User: My target is lactoylglutathione lyase from Lactococcus: MITLNVNSLVNAEIFWKTLGLEDEIALNEAPESVPQNLAVEVKHLKEIYDKVVDLGLALSPITATADHRQLFSFVGPEGNLFILIEQEQK

My starting binder is a nanobody: QVKLEESGGGLVQAGGSLRLSCAASGSTFSLYVMGWFRQAPGKEREFVADILLEFGITYYADSVKGRFTIYRDNYKNTVYLQMNSLKPEDTAVYYCNAFDLDDTENYWGQGTQVTVSS

The predicted pose of the binder on its target:
């Protein structure tokens, strides 16, 4: 679980719940939050990818690590780059 | 392991330009993104620019859009930040950052000082 500073707890809670990631992201309200690069291990990466596309956010194509874990990145609503990595197999 | 070395900082008059460089060395084959953050005295570190190395996709903080350009050297593990139309508000230590897919770690350089005089 990572901690994310957000401008609005209500809007952020809705956003991360929409992506199904509310258990991977802890939220803290901070009025002057700034973007950063954040790595998050997730289950069901392709389902999340499709949801991010539906939200119209800036995102990368899906690629893979050397050990064949899929990943992509997207820019969240407050400008963070989230690097989502499929949980390690085995 | 990745090592990052920044260069190109200095003192410049408002309206001027500087180019920062960040050279990556070591195990660089799995670097996913390289970028720049900055920290002014008494403030938290803030994002400036990213480049996704495989795709060439770039992202910028709103405060620098149209003035700063991040780009990669095709022959080296080096990224550059071209900073134009500099303002006193751009005064900060600029840090290079890289994220490595293999160990899922962020790496940071030591920082280079940029000072913009009015």

Where does it sit?

Reply: It is modelled against the target's strands and adjoining loops. Numbering runs sequentially along each chain, not by an antibody scheme. Binder Tyr32 in CDR1 hydrogen-bonds to target Ser60 and Ser73, binder Phe55 in CDR2 covers target Pro61, and CDR3 meets target Asn37, Ala39, Thr65, Leu71 and Ile83. None of these binders has been made or tested; all structures and binding effects are predictions.

User: Does Y32I/L52Y damage the interface?

Reply: Yes, predicted binding suffers badly. Besides its hydrogen bonds, binder Tyr32 rests against target Leu71 and Ile83, while binder Leu52 only grazes the site. The mutant cannot be placed reliably, but isoleucine lacks the bonding hydroxyl, and tyrosine may be too large at 52.

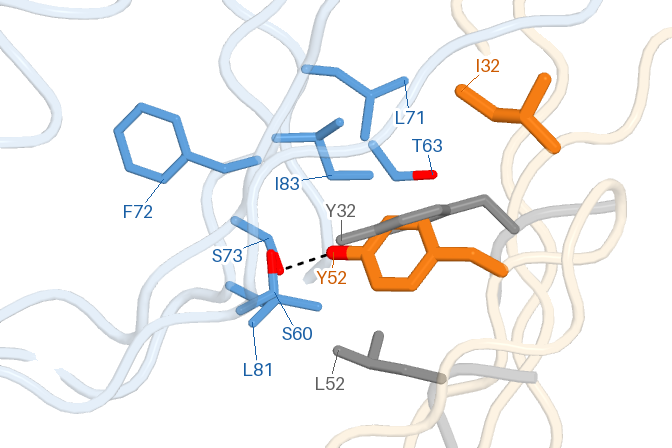
Y32I/L52Y near target Ser60, Ser73 and Leu81, with old side chains gray, new ones orange and target residues blue. These views use one predicted model apiece and draw its polar contacts as dashes; a bond that most other predictions lack is treated as absent in the text.

User: Does V33Y/D50T strengthen the binder's hold?

Reply: No, predicted binding gets much weaker. Binder Val33 leans on target Leu81, and binder Asp50 brushes target Asn37 and Leu81. No dependable pose emerges, so crowding by the larger tyrosine is only a guess.

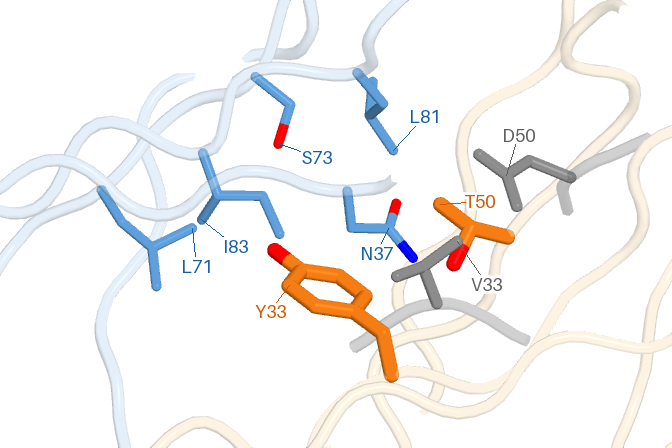
V33Y/D50T beside target Asn37, Leu81 and Ile83.

User: What is your verdict on V33I/T104G: help, hindrance or neither?

Reply: A large predicted hindrance. Binder Val33 gains a carbon beside target Leu81, and Thr104 in CDR3 loses the side chain that skims target Ile85. The mutant's placement is uncertain, and these modest contacts do not explain such a loss.

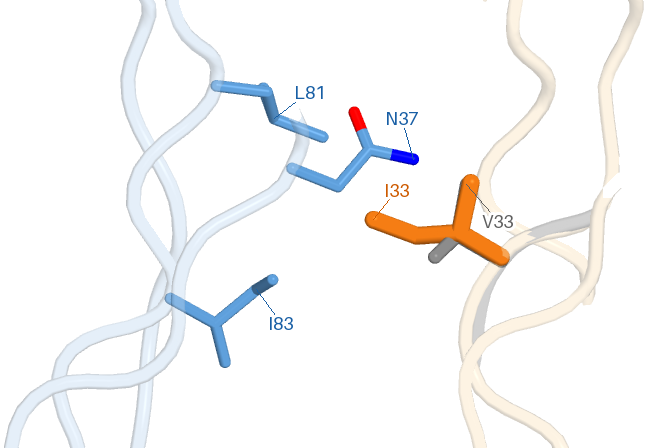
V33I beside target Asn37, Leu81 and Ile83.

User: In what direction, if any, does F55M/L101F move binding?

Reply: Downward, by prediction. Binder Met55 keeps target Pro61 and Thr63 but loses Ser60, while binder Phe101 keeps target Thr65 but loses Leu71. Both positions stay hydrophobic, which suggests that shape matters too.

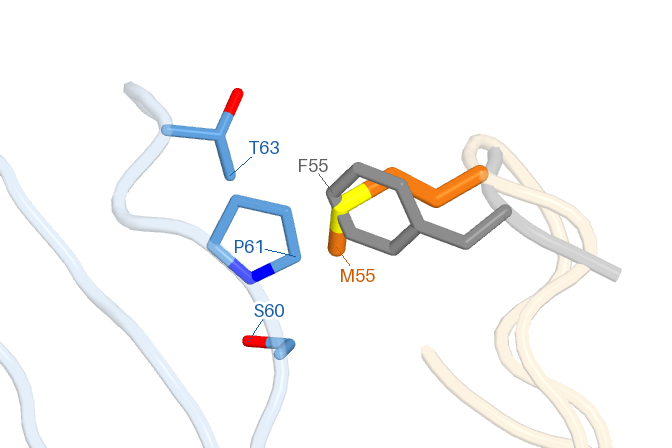
F55M with target Ser60, Pro61 and Thr63.

User: Does Y32I/F55A harm the interface?

Reply: Yes, binding is expected to suffer greatly, and no reliable pose is found. The binder gives up its hydroxyl at target Ser60 and Ser73 and its ring over target Pro61; either loss could be responsible.

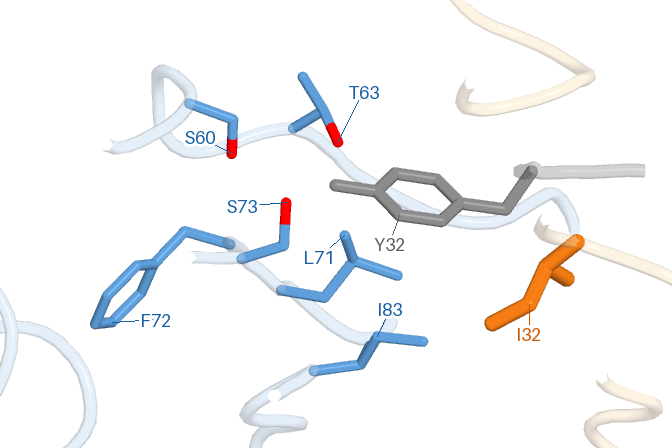
Y32I with target Ser60, Leu71, Ser73 and Ile83.

User: Does F55Y/F99W tighten the hold?

Reply: No, computed binding gets weaker. Binder Phe55 lies along target Ser60, Pro61 and Thr63, and binder Phe99 against target Ala39 and Ile83. The added hydroxyl or larger ring may fit poorly, but the new contacts are too uncertain to tell.

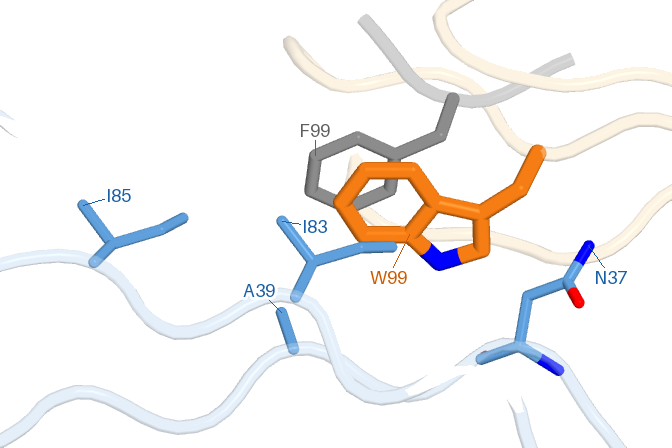
F99W with target Asn37, Ala39, Ile83 and Ile85.

User: Is F29S/T104K a help, a hindrance or neither?

Reply: A predicted help, and it becomes the working design. Where threonine only skims target Ile85, binder Lys104 lies against target Ala39 and Ile85 and forms a salt bridge with Glu41, despite the target's positive Arg69 nearby. Binder position 29 makes no steady contact either way, though its contribution cannot be excluded.

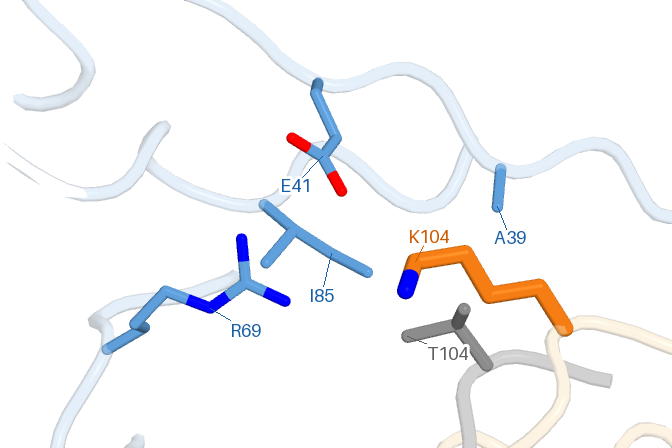
T104K among target Ala39, Glu41, Arg69 and Ile85.

User: Which way does L52Q/K104L move binding?

Reply: Sharply downward in the prediction, with no trustworthy pose. Leucine at binder 104 cannot keep the salt bridge to target Glu41, and glutamine makes binder 52 polar near target Leu81. Either might contribute.

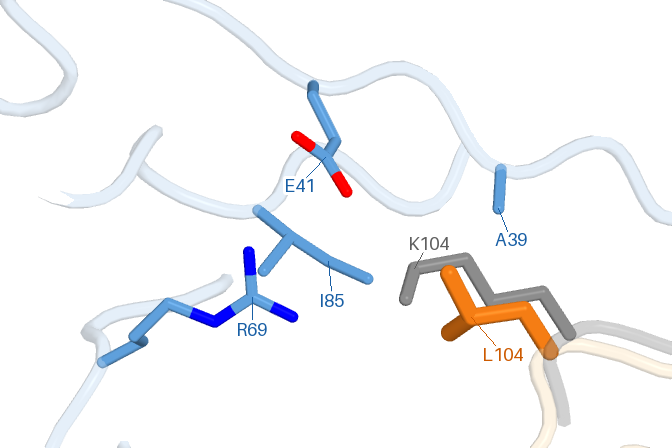
K104L among target Ala39, Glu41, Arg69 and Ile85.

User: Can you tell me whether F55W/N106F damages the interface?

Reply: No, it is predicted to benefit binding greatly, and it becomes the working design. Binder Trp55 keeps the contacts with target Ser60, Pro61 and Thr63. In CDR3, Phe106 trades asparagine's hydrogen bonds to target Asn37 for packing across Asn37, Leu38, Ala39 and Ile83, plausibly burying more nonpolar surface. Meanwhile, binder Lys104 switches its salt bridge from target Glu41 to Asp67.

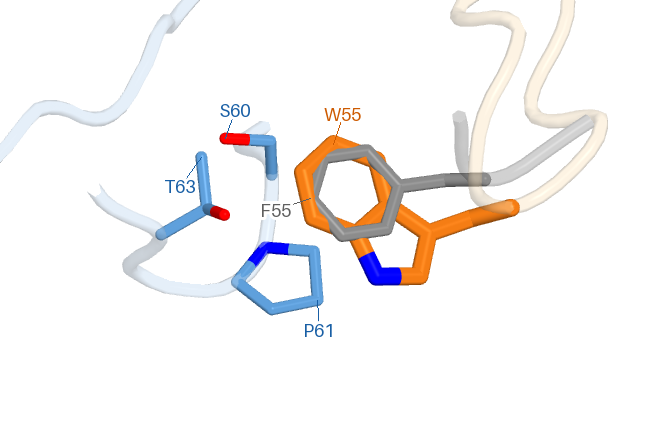
F55W with target Ser60, Pro61 and Thr63.

User: Does Y59K/L101M strengthen binding?

Reply: No, predicted binding weakens. Binder Lys59 leaves tyrosine's hydrophobic partners, target Val75 and Leu81, for Ala58, Leu59 and a hydrogen bond to Ser73. Binder Met101 exchanges target Leu71 for Ile85. Binder Tyr32 also loses its hydrogen bonds, which may outweigh the new contacts.

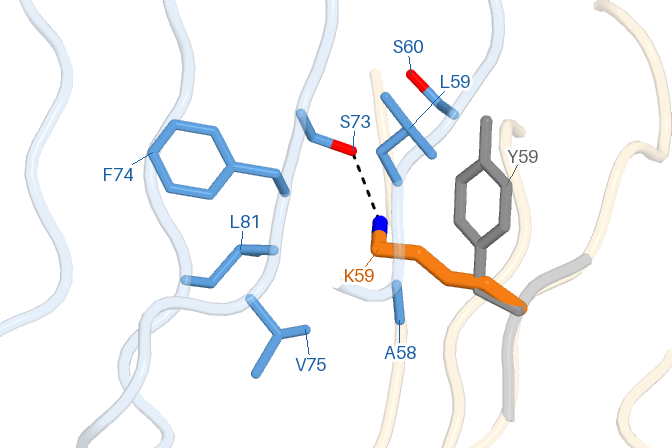
Y59K near target Ala58, Ser73, Val75 and Leu81, with the old binder laid onto the new pose.

User: What is your verdict on L52Q/K104Q?

Reply: A major hindrance, as modelled. Binder Leu52 now rests on target Ser60, and binder Lys104 pairs with target Asp67 while touching Arg69 and Ile85. The mutant has no dependable placement. Both mutants containing L52Q fare badly, which casts suspicion on it, but both also remove the lysine.

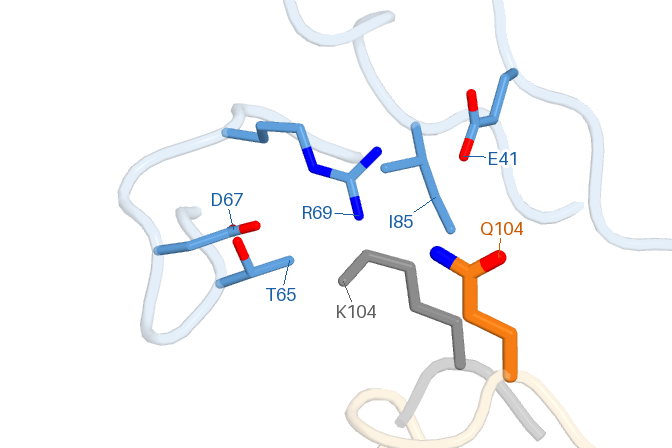
K104Q near target Asp67, Arg69 and Ile85.

User: In what direction does E54S/F106H take binding?

Reply: Far downward, by prediction. Binder Ser54 loses glutamate's faint contact with target Thr63. Binder His106 touches target Asn37 and hydrogen-bonds to its backbone, but no longer covers Leu38, Ala39 or Ile83. A smaller, polar ring seems a poor match for that patch.

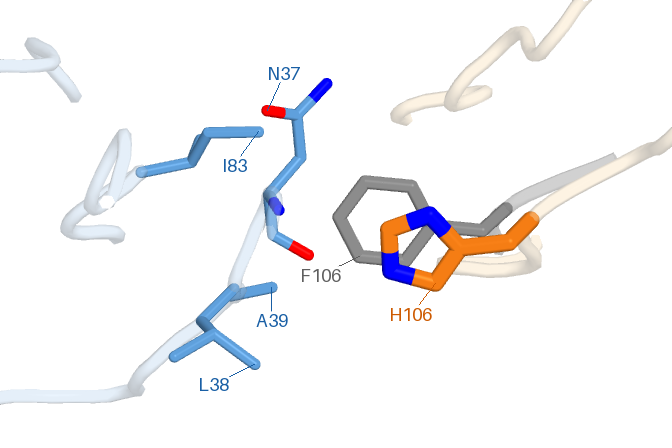
F106H with target Asn37, Leu38, Ala39 and Ile83.

User: Does V33S/W55L hurt the interface?

Reply: Yes, modelled binding suffers. Binder Leu55 keeps target Thr63 but loses Ser60 and Pro61, and binder Ser33 loses a light touch on target Leu81. The pose shifts and binder Tyr32 gives up its bonds to both target serines, so the replaced residues may help seat it.

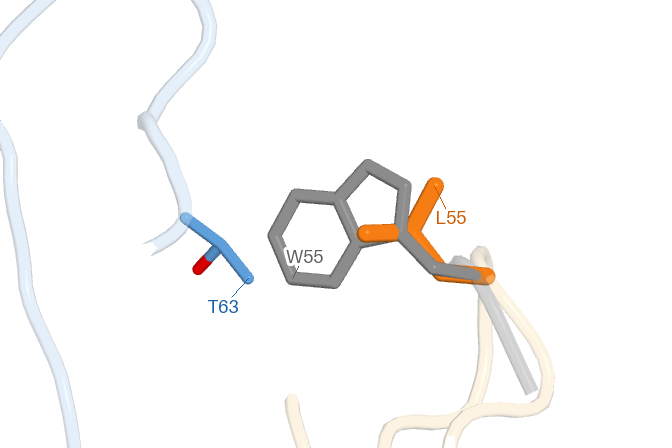
W55L beside target Thr63, with the old binder laid onto the new pose.

User: Does L52F/I57F firm up the hold?

Reply: No, binding is computed to weaken. In CDR2, Phe52 contacts target Ser73 and Leu81 instead of Ser60, and Phe57 presses on target Pro61, which isoleucine only brushes. However, binder Tyr32 loses its bond to the backbone of target Ser73, and binder Tyr59 loses target Leu81. The new rings may displace useful neighbours.

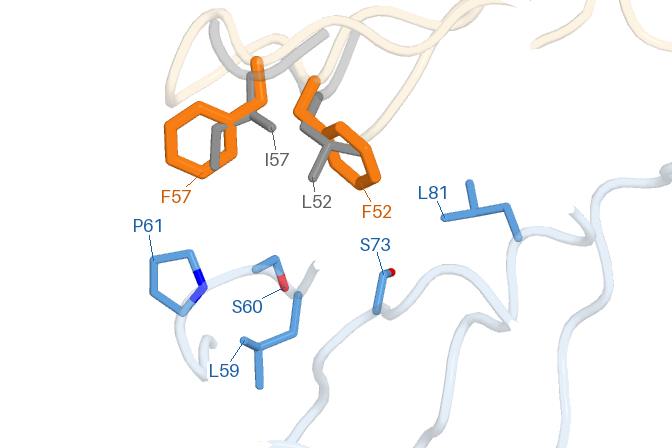
L52F/I57F near target Ser60, Pro61, Ser73 and Leu81.

User: Is D102E/K104T a help, a hindrance or neither?

Reply: A help in the prediction, and it becomes the working design. Binder Glu102, like aspartate, only grazes target Ala66. The restored binder Thr104 sits against target Thr65 and Ile85, giving up the Asp67 salt bridge but also the like charge beside Arg69. Backbone hydrogen bonds appear from binder Phe47 to target Pro35 and from binder Leu101 to target Ala66, suggesting a closer fit in this background.

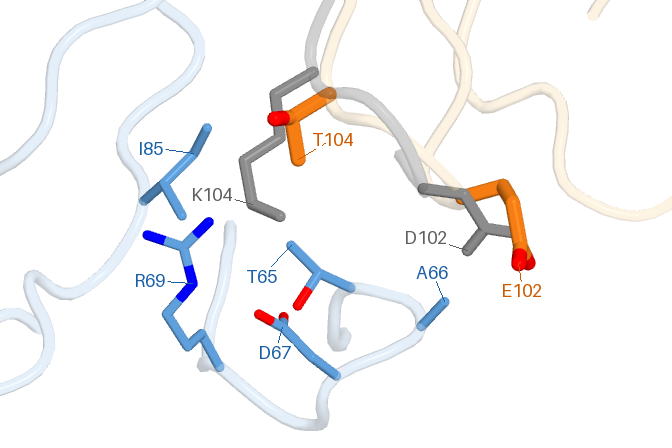
D102E/K104T near target Thr65, Ala66, Asp67, Arg69 and Ile85.

User: Which way, if any, does E102R/T104L move binding?

Reply: Predicted binding stays about where it is, so the working design is unchanged. Binder Arg102 makes fuller contact with target Ala66, and binder Leu104 keeps target Thr65 and Ile85. These positions appear to accept quite different chemistry.

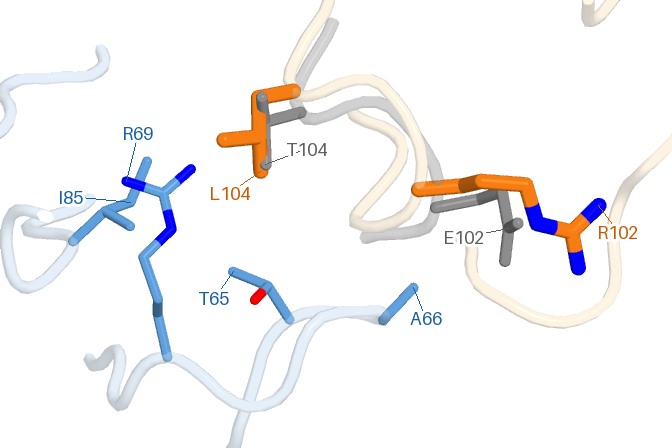
E102R/T104L near target Thr65, Ala66, Arg69 and Ile85.

User: Does E102D/F106N damage the interface?

Reply: Yes, predicted binding suffers heavily. Binder Asp102 has no steady contact with target Ala66, and binder Asn106 retains only a glancing touch on target Asn37. Since glutamate makes so little contact, losing phenylalanine's broad packing is the likelier cause.

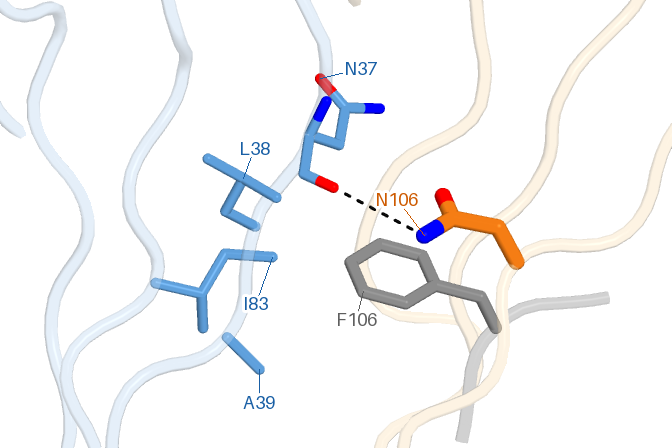
F106N with target Asn37, Leu38, Ala39 and Ile83.

User: Does Y32S/Y59W strengthen the hold?

Reply: No, expected binding is far weaker, and the pose is uncertain. Serine at binder 32 keeps a hydroxyl but probably cannot reach target Ser60 and Ser73. Tryptophan may also fit poorly where binder Tyr59 meets target Ala58, Val75 and Leu81.

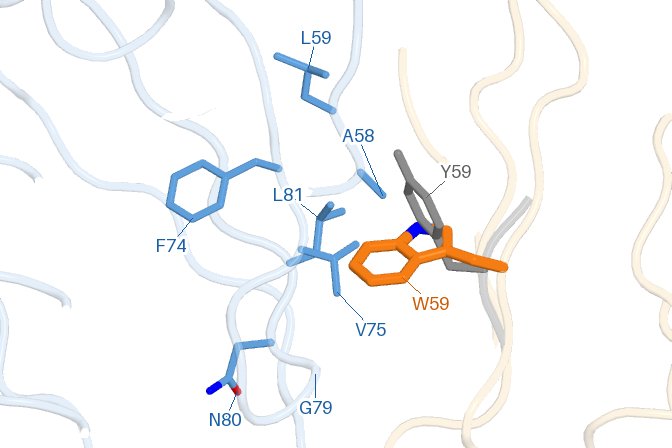
Y59W near target Ala58, Val75 and Leu81, with the mutant laid onto the earlier design's pose.

User: What is your verdict on D50N/F106P?

Reply: A large predicted hindrance. Binder Asn50 preserves aspartate's hydrogen bond to target Asn37, but binder Pro106 makes no steady contact, and framework hydrogen bonds to target Pro35 and Gln36 disappear. Proline removes the aromatic surface and may also distort the backbone.

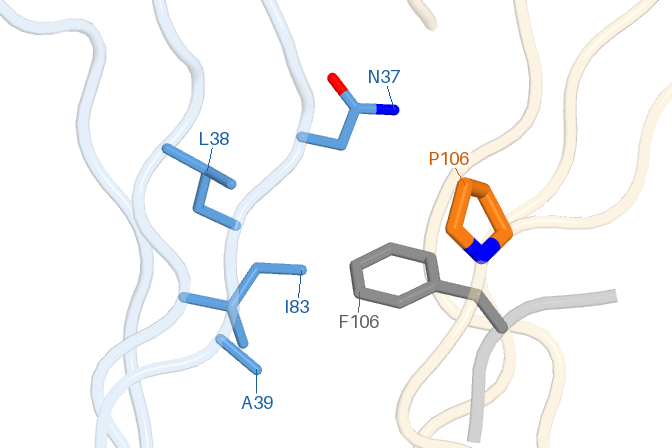
F106P with target Asn37, Leu38, Ala39 and Ile83.

User: Which design comes out best overall?

Reply: The working design, carrying F29S/F55W/D102E/N106F, with position 104 back at threonine. Its interface is confidently modelled, and it is predicted to bind far better than the start. Its sequence is: QVKLEESGGGLVQAGGSLRLSCAASGSTSSLYVMGWFRQAPGKEREFVADILLEWGITYYADSVKGRFTIYRDNYKNTVYLQMNSLKPEDTAVYYCNAFDLEDTEFYWGQGTQVTVSS

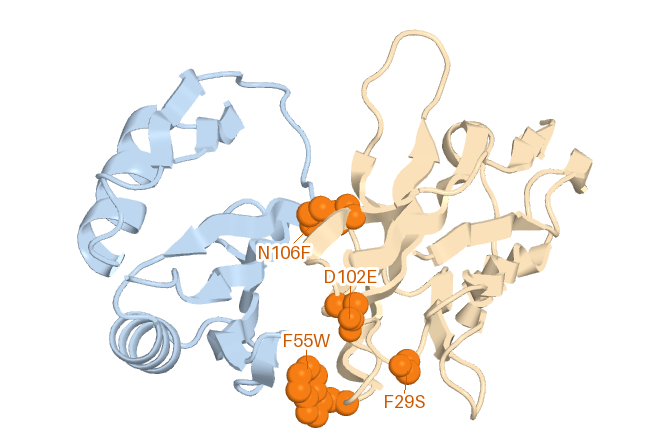
The whole final complex, with the target pale blue, the binder pale orange and the side chains of F29S/F55W/D102E/N106F as orange spheres.

User: What does this target want from a binder?

Reply: The predictions favor aromatic side chains spread across the site, though every mutant carries two substitutions, so individual roles are inferred. On the binder, they favor Tyr32 for packing and hydrogen bonds to target Ser60 and Ser73, Phe106 over target Asn37 to Ala39 and Ile83, and a broad ring such as Trp55 over target Pro61. Binder Tyr59, Phe99 and Leu101 cover the surrounding hydrophobic surface, while binder Asp50 and Asn97 hydrogen-bond to target Asn37. Binder positions 102 and 104 look more tolerant, and neither needs a salt bridge.

The predictions disfavor removing the rings at binder 32, 55 or 106, making 52 polar or bulkier, and replacing Val33 or Tyr59. They also disfavor new contacts that come at the cost of binder Tyr32's hydrogen bonds.